The target is a ParB-like nuclease domain-containing protein from Thermoactinomyces sp. DSM 45892.

Target sequence: MSTKSVVMIELDRIQIPYELAESKPREEKLERIRQHIQKSGELDEYIVVHQESLTLVDGYIRYLVARELGFTFVPVRWGNLREFGLYR

Starting antibody Fv, with each chain numbered sequentially: VH: EVQLQESGPGLVQPSQSLSITCTVSGFDLSYAFIHWVRQSPGKGLEWLGVIVMGDDTDYNAAFISRLSISKDNSKSQVFFKMNSLQTNDTAIYFCVRQTFPPIIVLYWGQGTLVTVSA VL: DVLMTQTPLSLPVSLGDQASISCRSSQTVIKSKGNYYLEWYLQKPGQSPKLLIYKASNRESGVPDRFSGSGSGTDFTLKISRVEAADLGVYYCFQINNLSLTFGGGTKLEIK

Backbone model:
């Protein structure tokens, strides 16, 4: 049982809540994050995932951009579903 | 261009502490994963620990009681401290930057030799 | 903990020989989308390790095609079809396990 605060997870294992999957993130935020990752090769914040269900808690825009850019594994932080907003 | 350079004491006496500074350039340390790895004649390459975004750390269980990794993003420096050195801690110590997939690439410093001798 | 065992530890060759290096992991190497995330590095004397092979069988840019990687599950092989002087050094297999880096014990490729 992992007690680590950060772990590498295959991007395809992350479960996307229905509400997020139906949302339309703003293109401005997508482009800002895309430019950061393209320039640096790195995420600027962790994607936050609920440990037991592998459900995305935070960082949906970073998730979308990482998928677009071909990432297979990403660093994630464990989080509680009630502690984080869905649109970061 | 990505660069990492270790600066250490060279010679350390048994039971003393080791401090090594890794100075980096060509990338933003605040987002980076920086590992410490040592290389010795008897054991080859040994992973010691890592510092990641937000100063979170993870350590090899064999070293966790005597190892501390920290950083100063504004100075582009990572700090390695290991206590209670013995002669079998003689090794070349590297700081290593890890990139994210789709290809995991390791960028190595040149290494700094640390000799533990009375 | 995951252990990786390389064989042989020392591999003396003549220039032009074929060389074969084995790496065995105590646990199945992480696989994603059909790819095993196992890498091979060459460390020449006085230098840091340099990437040769990623995802078990893909050559890094600039690596000659006489290097080939293969394997699956727990067993992986690096082959060099015709050894040149520039190939001498210590070869390491490598995998990442969560946040940790795991290296094989190394194989020294050297002239007889």
């Amino acid at each position: 049982m992992s007690t680590k605060s950060v772990v590498m997870i295959e991007l395809d294992r992350i479960q996307i809540p229905y509400e997020l999957a139906e949302s339309k993130p703003r293109e401005e935020k997508l482009e800002r994050i895309r430019q950061h990752i393209q320039k640096s090769g790195e995420l600027d914040e962790y994607i936050v995932v609920h440990q037991e269900s592998l459900t995305l808690v935070d960082g949906y825009i970073r998730y979308l951009v990482a998928r677009e850019l071909g990432f297979t594994f990403v660093p994630v932080r464990w989080g509680n579903l009630r502690e984080f907003g869905l649109y970061r | 261009e990505v660069q990492l350079q270790e600066s250490g004491p060279g010679l350390v006496q048994p039971s003393q502490s080791l401090s090594i500074t890794c100075t980096v350039s060509g990338f933003d340390l605040s987002y980076a994963f920086i590992h410490w790895v040592r290389q010795s004649p008897g054991k080859g390459l040994e992973w010691l620990g890592v510092i990641v975004m937000g100063d979170d750390t993870d350590y090899n269980a064999a070293f966790i009681s005597r190892l501390s990794i920290s950083k100063d993003n504004s100075k582009s420096q990572v700090f390695f401290k290991m206590n209670s050195l013995q002669t079998n801690d003689t090794a070349i110590y590297f700081c290593v930057r890890q990139t994210f997939p789709p290809i995991i690439v390791l960028y190595w410093g040149q290494g700094t030799l640390v000799t533990v001798s009375a | 903990d995951v252990l990786m065992t390389q064989t042989p530890l020392s591999l003396p060759v003549s220039l032009g020989d074929q060389a074969s290096i084995s790496c065995r992991s105590s646990q199945t190497v992480i696989k994603s989308k059909g790819n095993y995330y196992l890498e091979w590095y060459l460390q020449k004397p006085g230098q840091s390790p340099k990437l040769l092979i990623y995802k078990a069988s893909n050559r890094e840019s600039g690596v000659p095609d006489r290097f080939s990687g293969s394997g699956s599950g727990t067993d992986f092989t690096l082959k060099i079809s015709r050894v040149e002087a520039a190939d001498l050094g210590v070869y390491y297999c490598f995998q990442i396990n969560n946040l940790s880096l795991t290296f094989g014990g190394g194989t020294k490729l050297e002239i007889k």

All structures and binding effects described here were computed, and none has been tested in the lab.

## Design 1: light K33N

The light K33N substitution reduced predicted binding relative to the starting design. Lys33, in CDR-L1, had formed a salt bridge with target Asp12, which the shorter, neutral asparagine could not reproduce. The variant had no reliably modeled binding position, so its contacts are unknown.

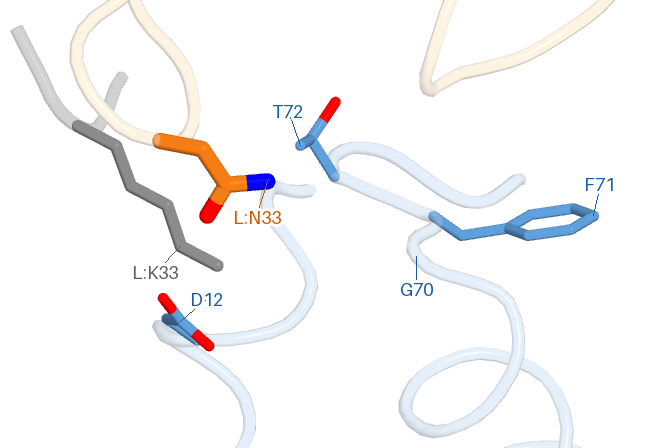
Light K33N near target Asp12, overlaid on the earlier design's pose, with the old side chain in gray, the new one in orange and target residues in blue. In every panel, a dashed line is a polar contact in that particular model; only those that persist from model to model count as bonds in the text.

## Design 2: heavy D28K + light K33E

Predicted binding fell with heavy D28K + light K33E, and the antibody could not be placed with confidence. Heavy Asp28 had only grazed target Glu42, while light Lys33 had paired with target Asp12. Replacing that lysine with an acid may have turned attraction into repulsion, though the two substitutions were not tested separately.

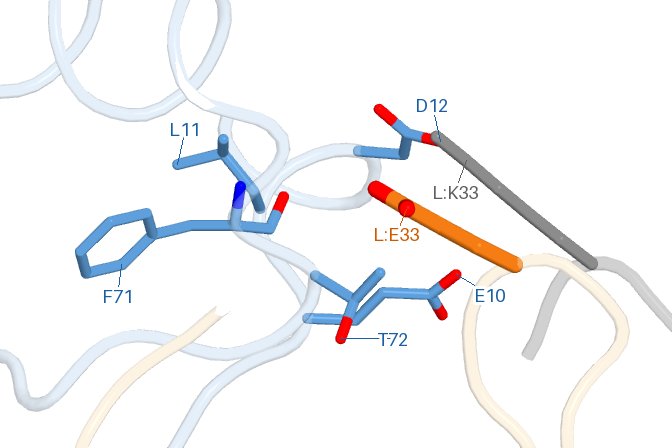
Light K33E near target Glu10 and Asp12, overlaid on the earlier design's pose.

## Design 3: heavy Y31T + A32R

Heavy Y31T + A32R, both in CDR-H1, lowered predicted binding. Tyr31 had rested against target His36, Glu42 and Asp44, and the backbone of Ala32 had hydrogen-bonded to Glu42. No dependable model of the complex emerged. Losing the ring or crowding the loop with arginine could each have contributed.

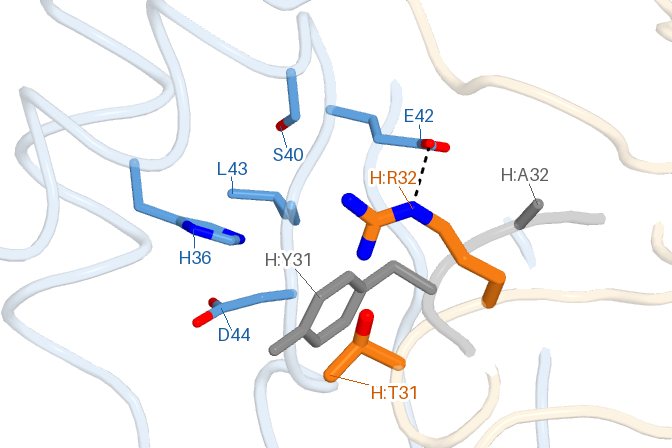
Heavy Y31T + A32R beside target His36, Glu42 and Asp44.

## Design 4: heavy Y31K

On its own, heavy Y31K reduced predicted binding. Lysine might seem a natural partner for target Glu42 and Asp44, but the binding arrangement became uncertain. A flexible, charged chain was apparently a poor replacement for tyrosine's broad ring.

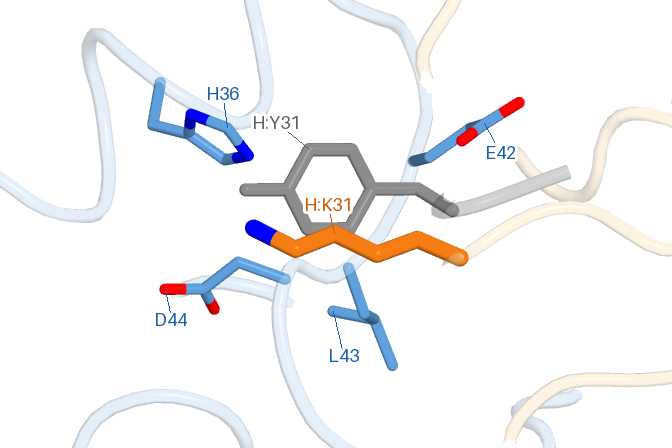
Heavy Y31K with target His36, Glu42 and Asp44.

## Design 5: light I30V

With light I30V, predicted binding was essentially unchanged. Valine lay against target Phe73 just as isoleucine had, suggesting that a slightly smaller hydrophobic group was enough at this CDR-L1 position. The starting design remained the best design so far.

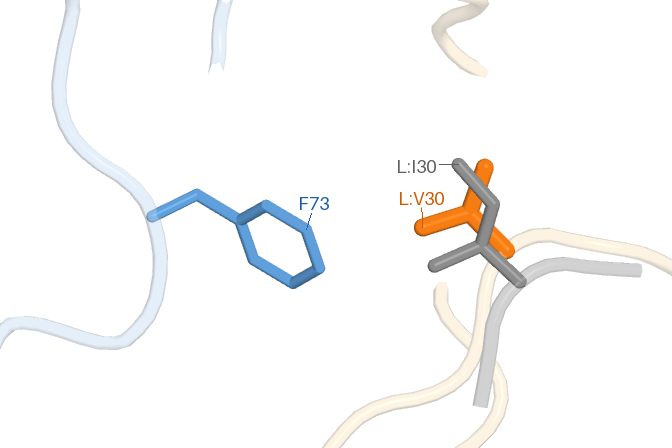
Light I30V next to target Phe73.

## Design 6: light I96M

Light I96M greatly improved predicted binding. Ile96, in CDR-L3, had made no consistent contact with the target, whereas methionine just reached target Met8. Elsewhere, heavy Asp56 gained a hydrogen bond to target Ser5.

These modest changes do not fully explain so large a gain, although a flexible, unbranched side chain may have helped the surrounding loops settle. This became the best design so far, and Met96 was carried forward.

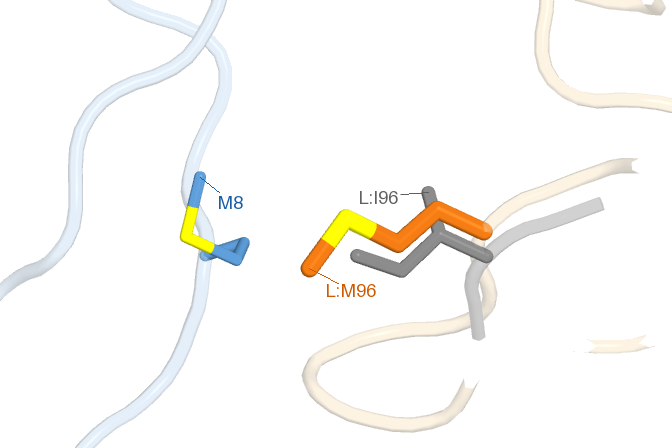
Light I96M near target Met8.

## Design 7: heavy V52A

Against the new best design so far, heavy V52A reduced predicted binding. Val52, in CDR-H2, had brushed target Val6 and Tyr46, and alanine kept only the faint Tyr46 contact. Heavy Asp56 came up against Val6 instead. Valine may have been filling space or supporting the loop, despite its light contact with the target.

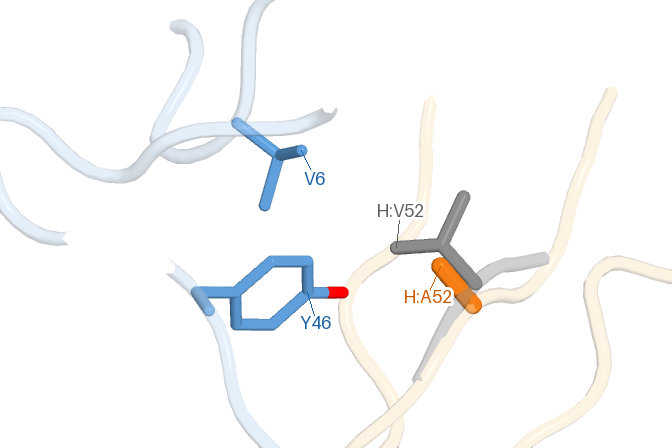
Heavy V52A near target Val6 and Tyr46.

## Design 8: heavy Y31F

Predicted binding declined with heavy Y31F. Phenylalanine met the same target residues as tyrosine, His36, Glu42 and Asp44, so the contacts do not explain the loss. The missing hydroxyl may have suited this polar patch, although no specific hydrogen bond was identified for it.

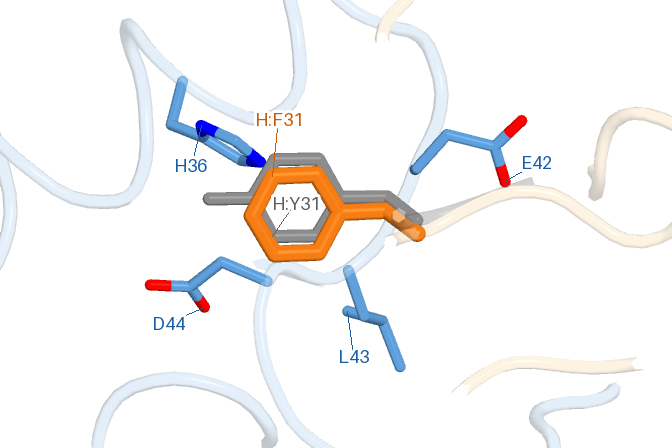
Heavy Y31F against target His36, Glu42 and Asp44.

## Design 9: heavy G54L

The heavy G54L substitution lowered predicted binding. Gly54, in CDR-H2, had only skimmed target Arg77, while leucine leaned on target Tyr46. Heavy Phe33 gained contact with target Met8, and heavy Asp56 met target Val6 and traded its hydrogen bond from Ser5 to Tyr46.

However, heavy Met53 parted from target Asp44, and light Tyr37 no longer pressed against target Thr72. The added hydrophobic bulk seems to have shifted the interface without a net benefit.

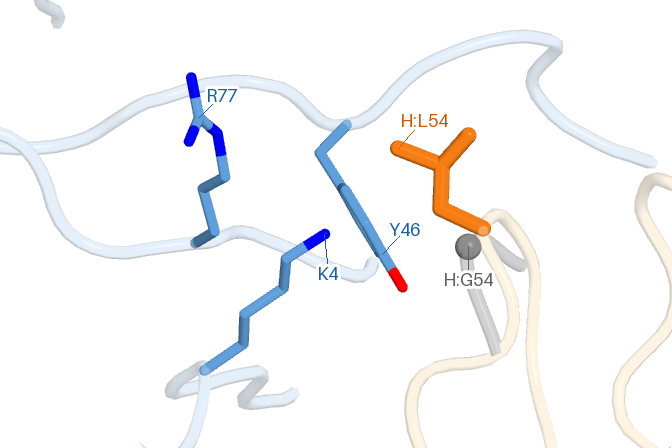
Heavy G54L beside target Tyr46 and Arg77.

## Design 10: light I30K

Light I30K reduced predicted binding. Isoleucine had sat against target Phe73, but lysine made only glancing contact with the ring. Given that valine had been tolerated, this position appeared to prefer a compact hydrophobic side chain to a long, charged one.

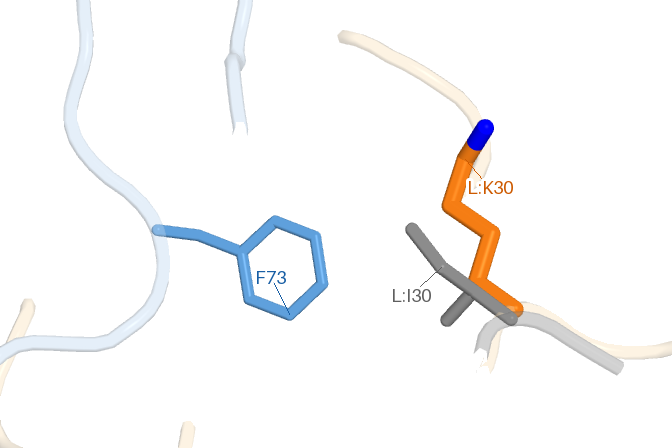
Light I30K next to target Phe73.

## Design 11: light L99G

Predicted binding dropped sharply with light L99G. Leu99, in CDR-L3, had covered Val6 and Met8 near the target's N-terminus, and the glycine variant gave no trustworthy binding pose. Removing the side chain probably left this hydrophobic patch uncovered and may also have loosened the loop.

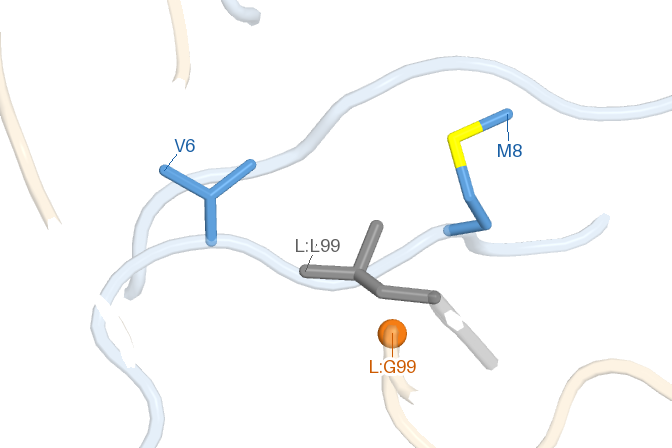
Light L99G with target Val6 and Met8.

## Design 12: heavy G54K + light K31D

Together, heavy G54K + light K31D improved predicted binding. Where glycine had hardly reached target Arg77, heavy Lys54 lay along target Tyr46 and formed a salt bridge with Glu45. Heavy Asp56 also gained contact with target Val6 and a hydrogen bond to Tyr46. Leucine at position 54 had produced similar Tyr46 and Val6 contacts, so lysine's charge is a plausible advantage.

Light Lys31 had lacked a stable target contact. Its replacement, Asp31, touched target Thr72 and Phe73 but sat near the similarly charged Glu10. Light Ser32 added a backbone hydrogen bond to Glu10, while light Ile30 lost its hold on Phe73. Neither substitution can be credited alone, and both were carried forward in the new best design so far.

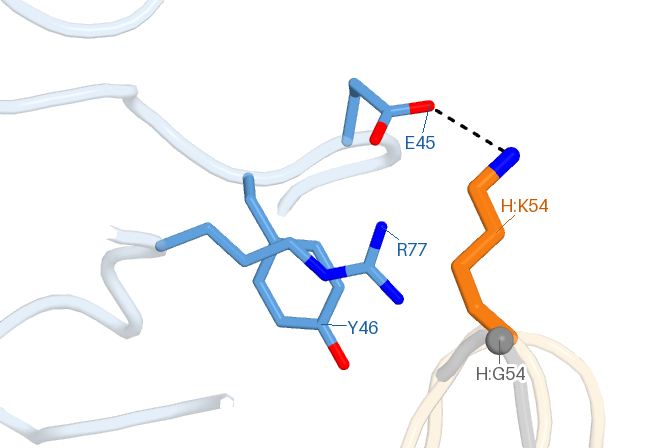
Heavy G54K among target Glu45, Tyr46 and Arg77.

## Design 13: light L99Y

With light L99Y, predicted binding was reduced. Tyrosine kept leucine's contacts with target Val6 and Met8 and added Val7. However, heavy Asp56 lost both its Val6 contact and its salt bridge with target Arg77. The larger ring may have disturbed the fit of the neighboring heavy chain.

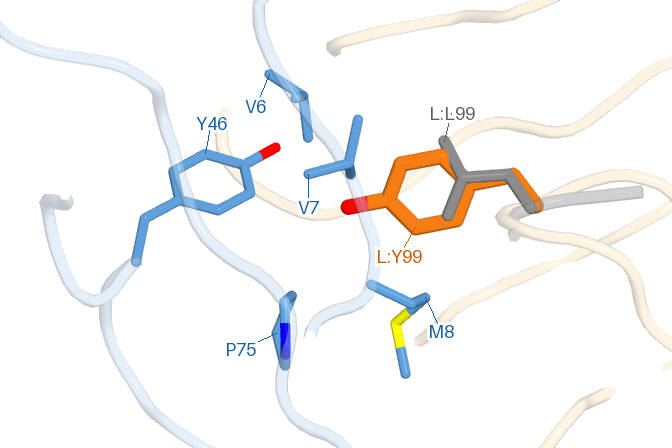
Light L99Y alongside target Val6, Val7 and Met8.

## Design 14: heavy P101Y

Heavy P101Y improved predicted binding. Pro101, in CDR-H3, had contacted target Phe71, and tyrosine kept that contact while extending to the helical residues Ile37 and Leu69. Heavy Phe100 gave up its own Phe71 contact, and light Asn98 gained one with target Met8.

The aromatic ring likely covered hydrophobic surface that proline was too small to reach. Tyr101 was retained, making this the best design so far.

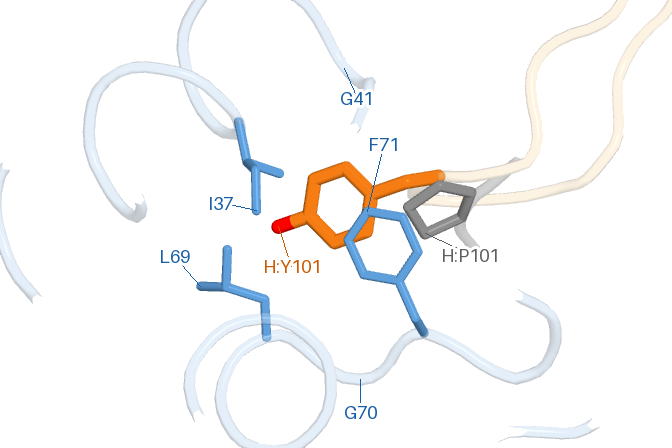
Heavy P101Y with target Ile37, Leu69 and Phe71.

## Design 15: heavy Y31N + D56S

Predicted binding decreased with heavy Y31N + D56S. Asn31 touched target Leu43 and Asp44 but missed His36 and Glu42, which tyrosine had covered. Ser56 preserved the hydrogen bond to target Tyr46 but lost aspartate's Val6 contact and Arg77 salt bridge.

Heavy Met53 picked up target Leu43 and Asp44, while light Tyr37 and Asn98 loosened against target Thr72 and Met8, respectively. Either substitution could have caused the decline.

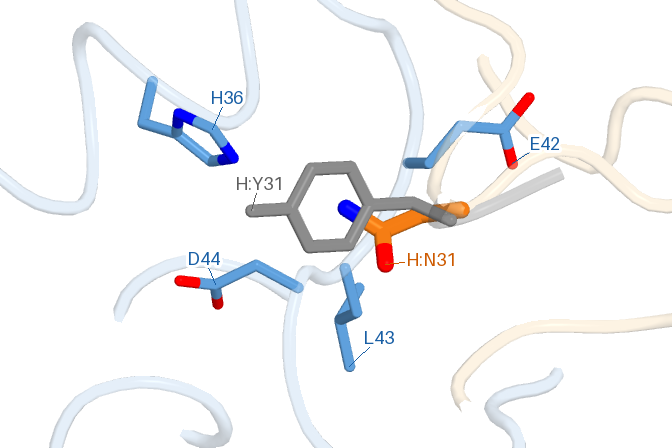
Heavy Y31N near target His36, Glu42, Leu43 and Asp44.

## Design 16: heavy F100K + light N98V

The combination heavy F100K + light N98V reduced predicted binding. Heavy Lys100 kept phenylalanine's contact with target Met8 and added a salt bridge to Glu42, and heavy Met53 reached target Pro75.

Light Val98 still touched target Val7, but lost asparagine's contact with Met8 and the hydrogen bond to its backbone, which a valine side chain cannot make. Light Leu99 also slipped off Met8. These losses may have outweighed the new salt bridge, though neither substitution was isolated.

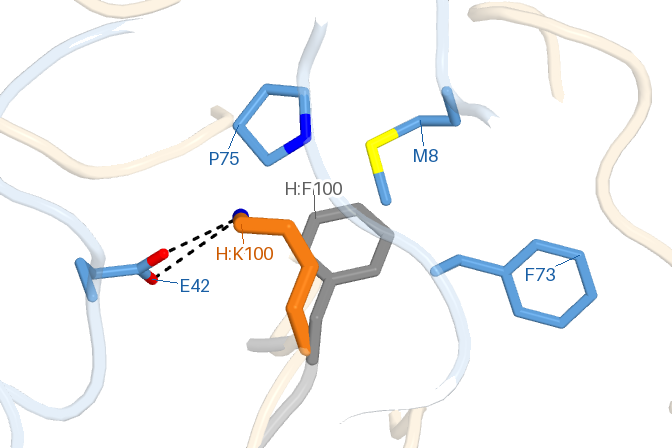
Heavy F100K among target Met8, Glu42, Phe73 and Pro75.

## Design 17: heavy F33L + light L99S

Heavy F33L + light L99S strongly reduced predicted binding. Heavy Leu33 retained target Met8 but lost Pro75, while light Ser99 retained target Val6 but lost Met8. Heavy Lys54 also parted from target Tyr46, and heavy Asp56 lost its Val6 contact and Arg77 salt bridge.

New contacts from heavy Val52 to target Val6 and heavy Phe100 to target Phe71 did not compensate. Shrinking both side chains probably undermined the hydrophobic fit, consistent with the glycine result at light position 99, although their separate effects are unknown.

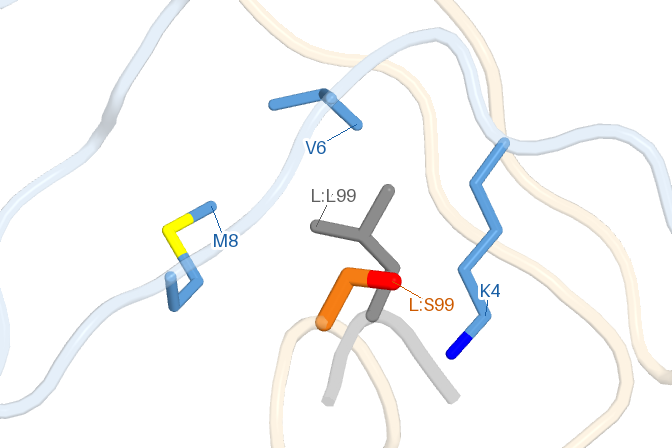
Light L99S near target Val6 and Met8.

## What the predictions favor

Design 14 was the best overall, combining heavy G54K + P101Y with light K31D + I96M. Its modeled interface was confident, and its predicted binding was greatly improved over the start.

Final sequence: VH: EVQLQESGPGLVQPSQSLSITCTVSGFDLSYAFIHWVRQSPGKGLEWLGVIVMKDDTDYNAAFISRLSISKDNSKSQVFFKMNSLQTNDTAIYFCVRQTFYPIIVLYWGQGTLVTVSA VL: DVLMTQTPLSLPVSLGDQASISCRSSQTVIDSKGNYYLEWYLQKPGQSPKLLIYKASNRESGVPDRFSGSGSGTDFTLKISRVEAADLGVYYCFQMNNLSLTFGGGTKLEIK

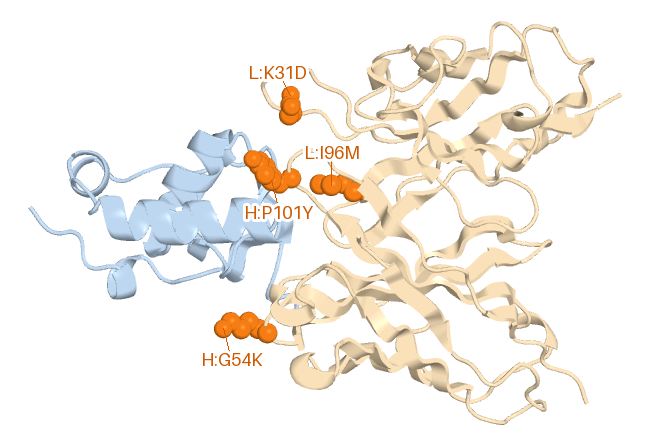
The final complex, with the target in pale blue, the antibody in pale orange and side chains that differ from the start as orange spheres.

The predictions favored well-fitted hydrophobic coverage of this target. Light Leu99 covered target Val6 and Met8, with heavy Phe33 and Phe100 also meeting Met8. Heavy Tyr101 spanned target Ile37, Leu69 and Phe71. Methionine at light position 96 gave the clearest gain from a single substitution, and in the final model it lay against target Phe73 along with light Tyr37.

Around these patches, the models favored specific polar partners. Heavy Lys54, Asp56, Asp58 and Arg97 formed salt bridges with target Glu45, Arg77, Lys4 and Glu42, respectively, though none was tested in isolation. Light Asn98 hydrogen-bonded to the target's Met8 backbone, and light Ser32 to Glu10 and Asp12. Tyrosine was preferred at heavy position 31, even over phenylalanine. Light Lys33 was worth keeping early on, although its salt bridge was absent from the final model.

The predictions argued against making light Leu99 much smaller or larger, trimming heavy Val52, placing leucine at heavy position 54, or putting lysine at heavy position 31 or light position 30. An added contact or salt bridge did not ensure better predicted binding, particularly when neighboring contacts were lost.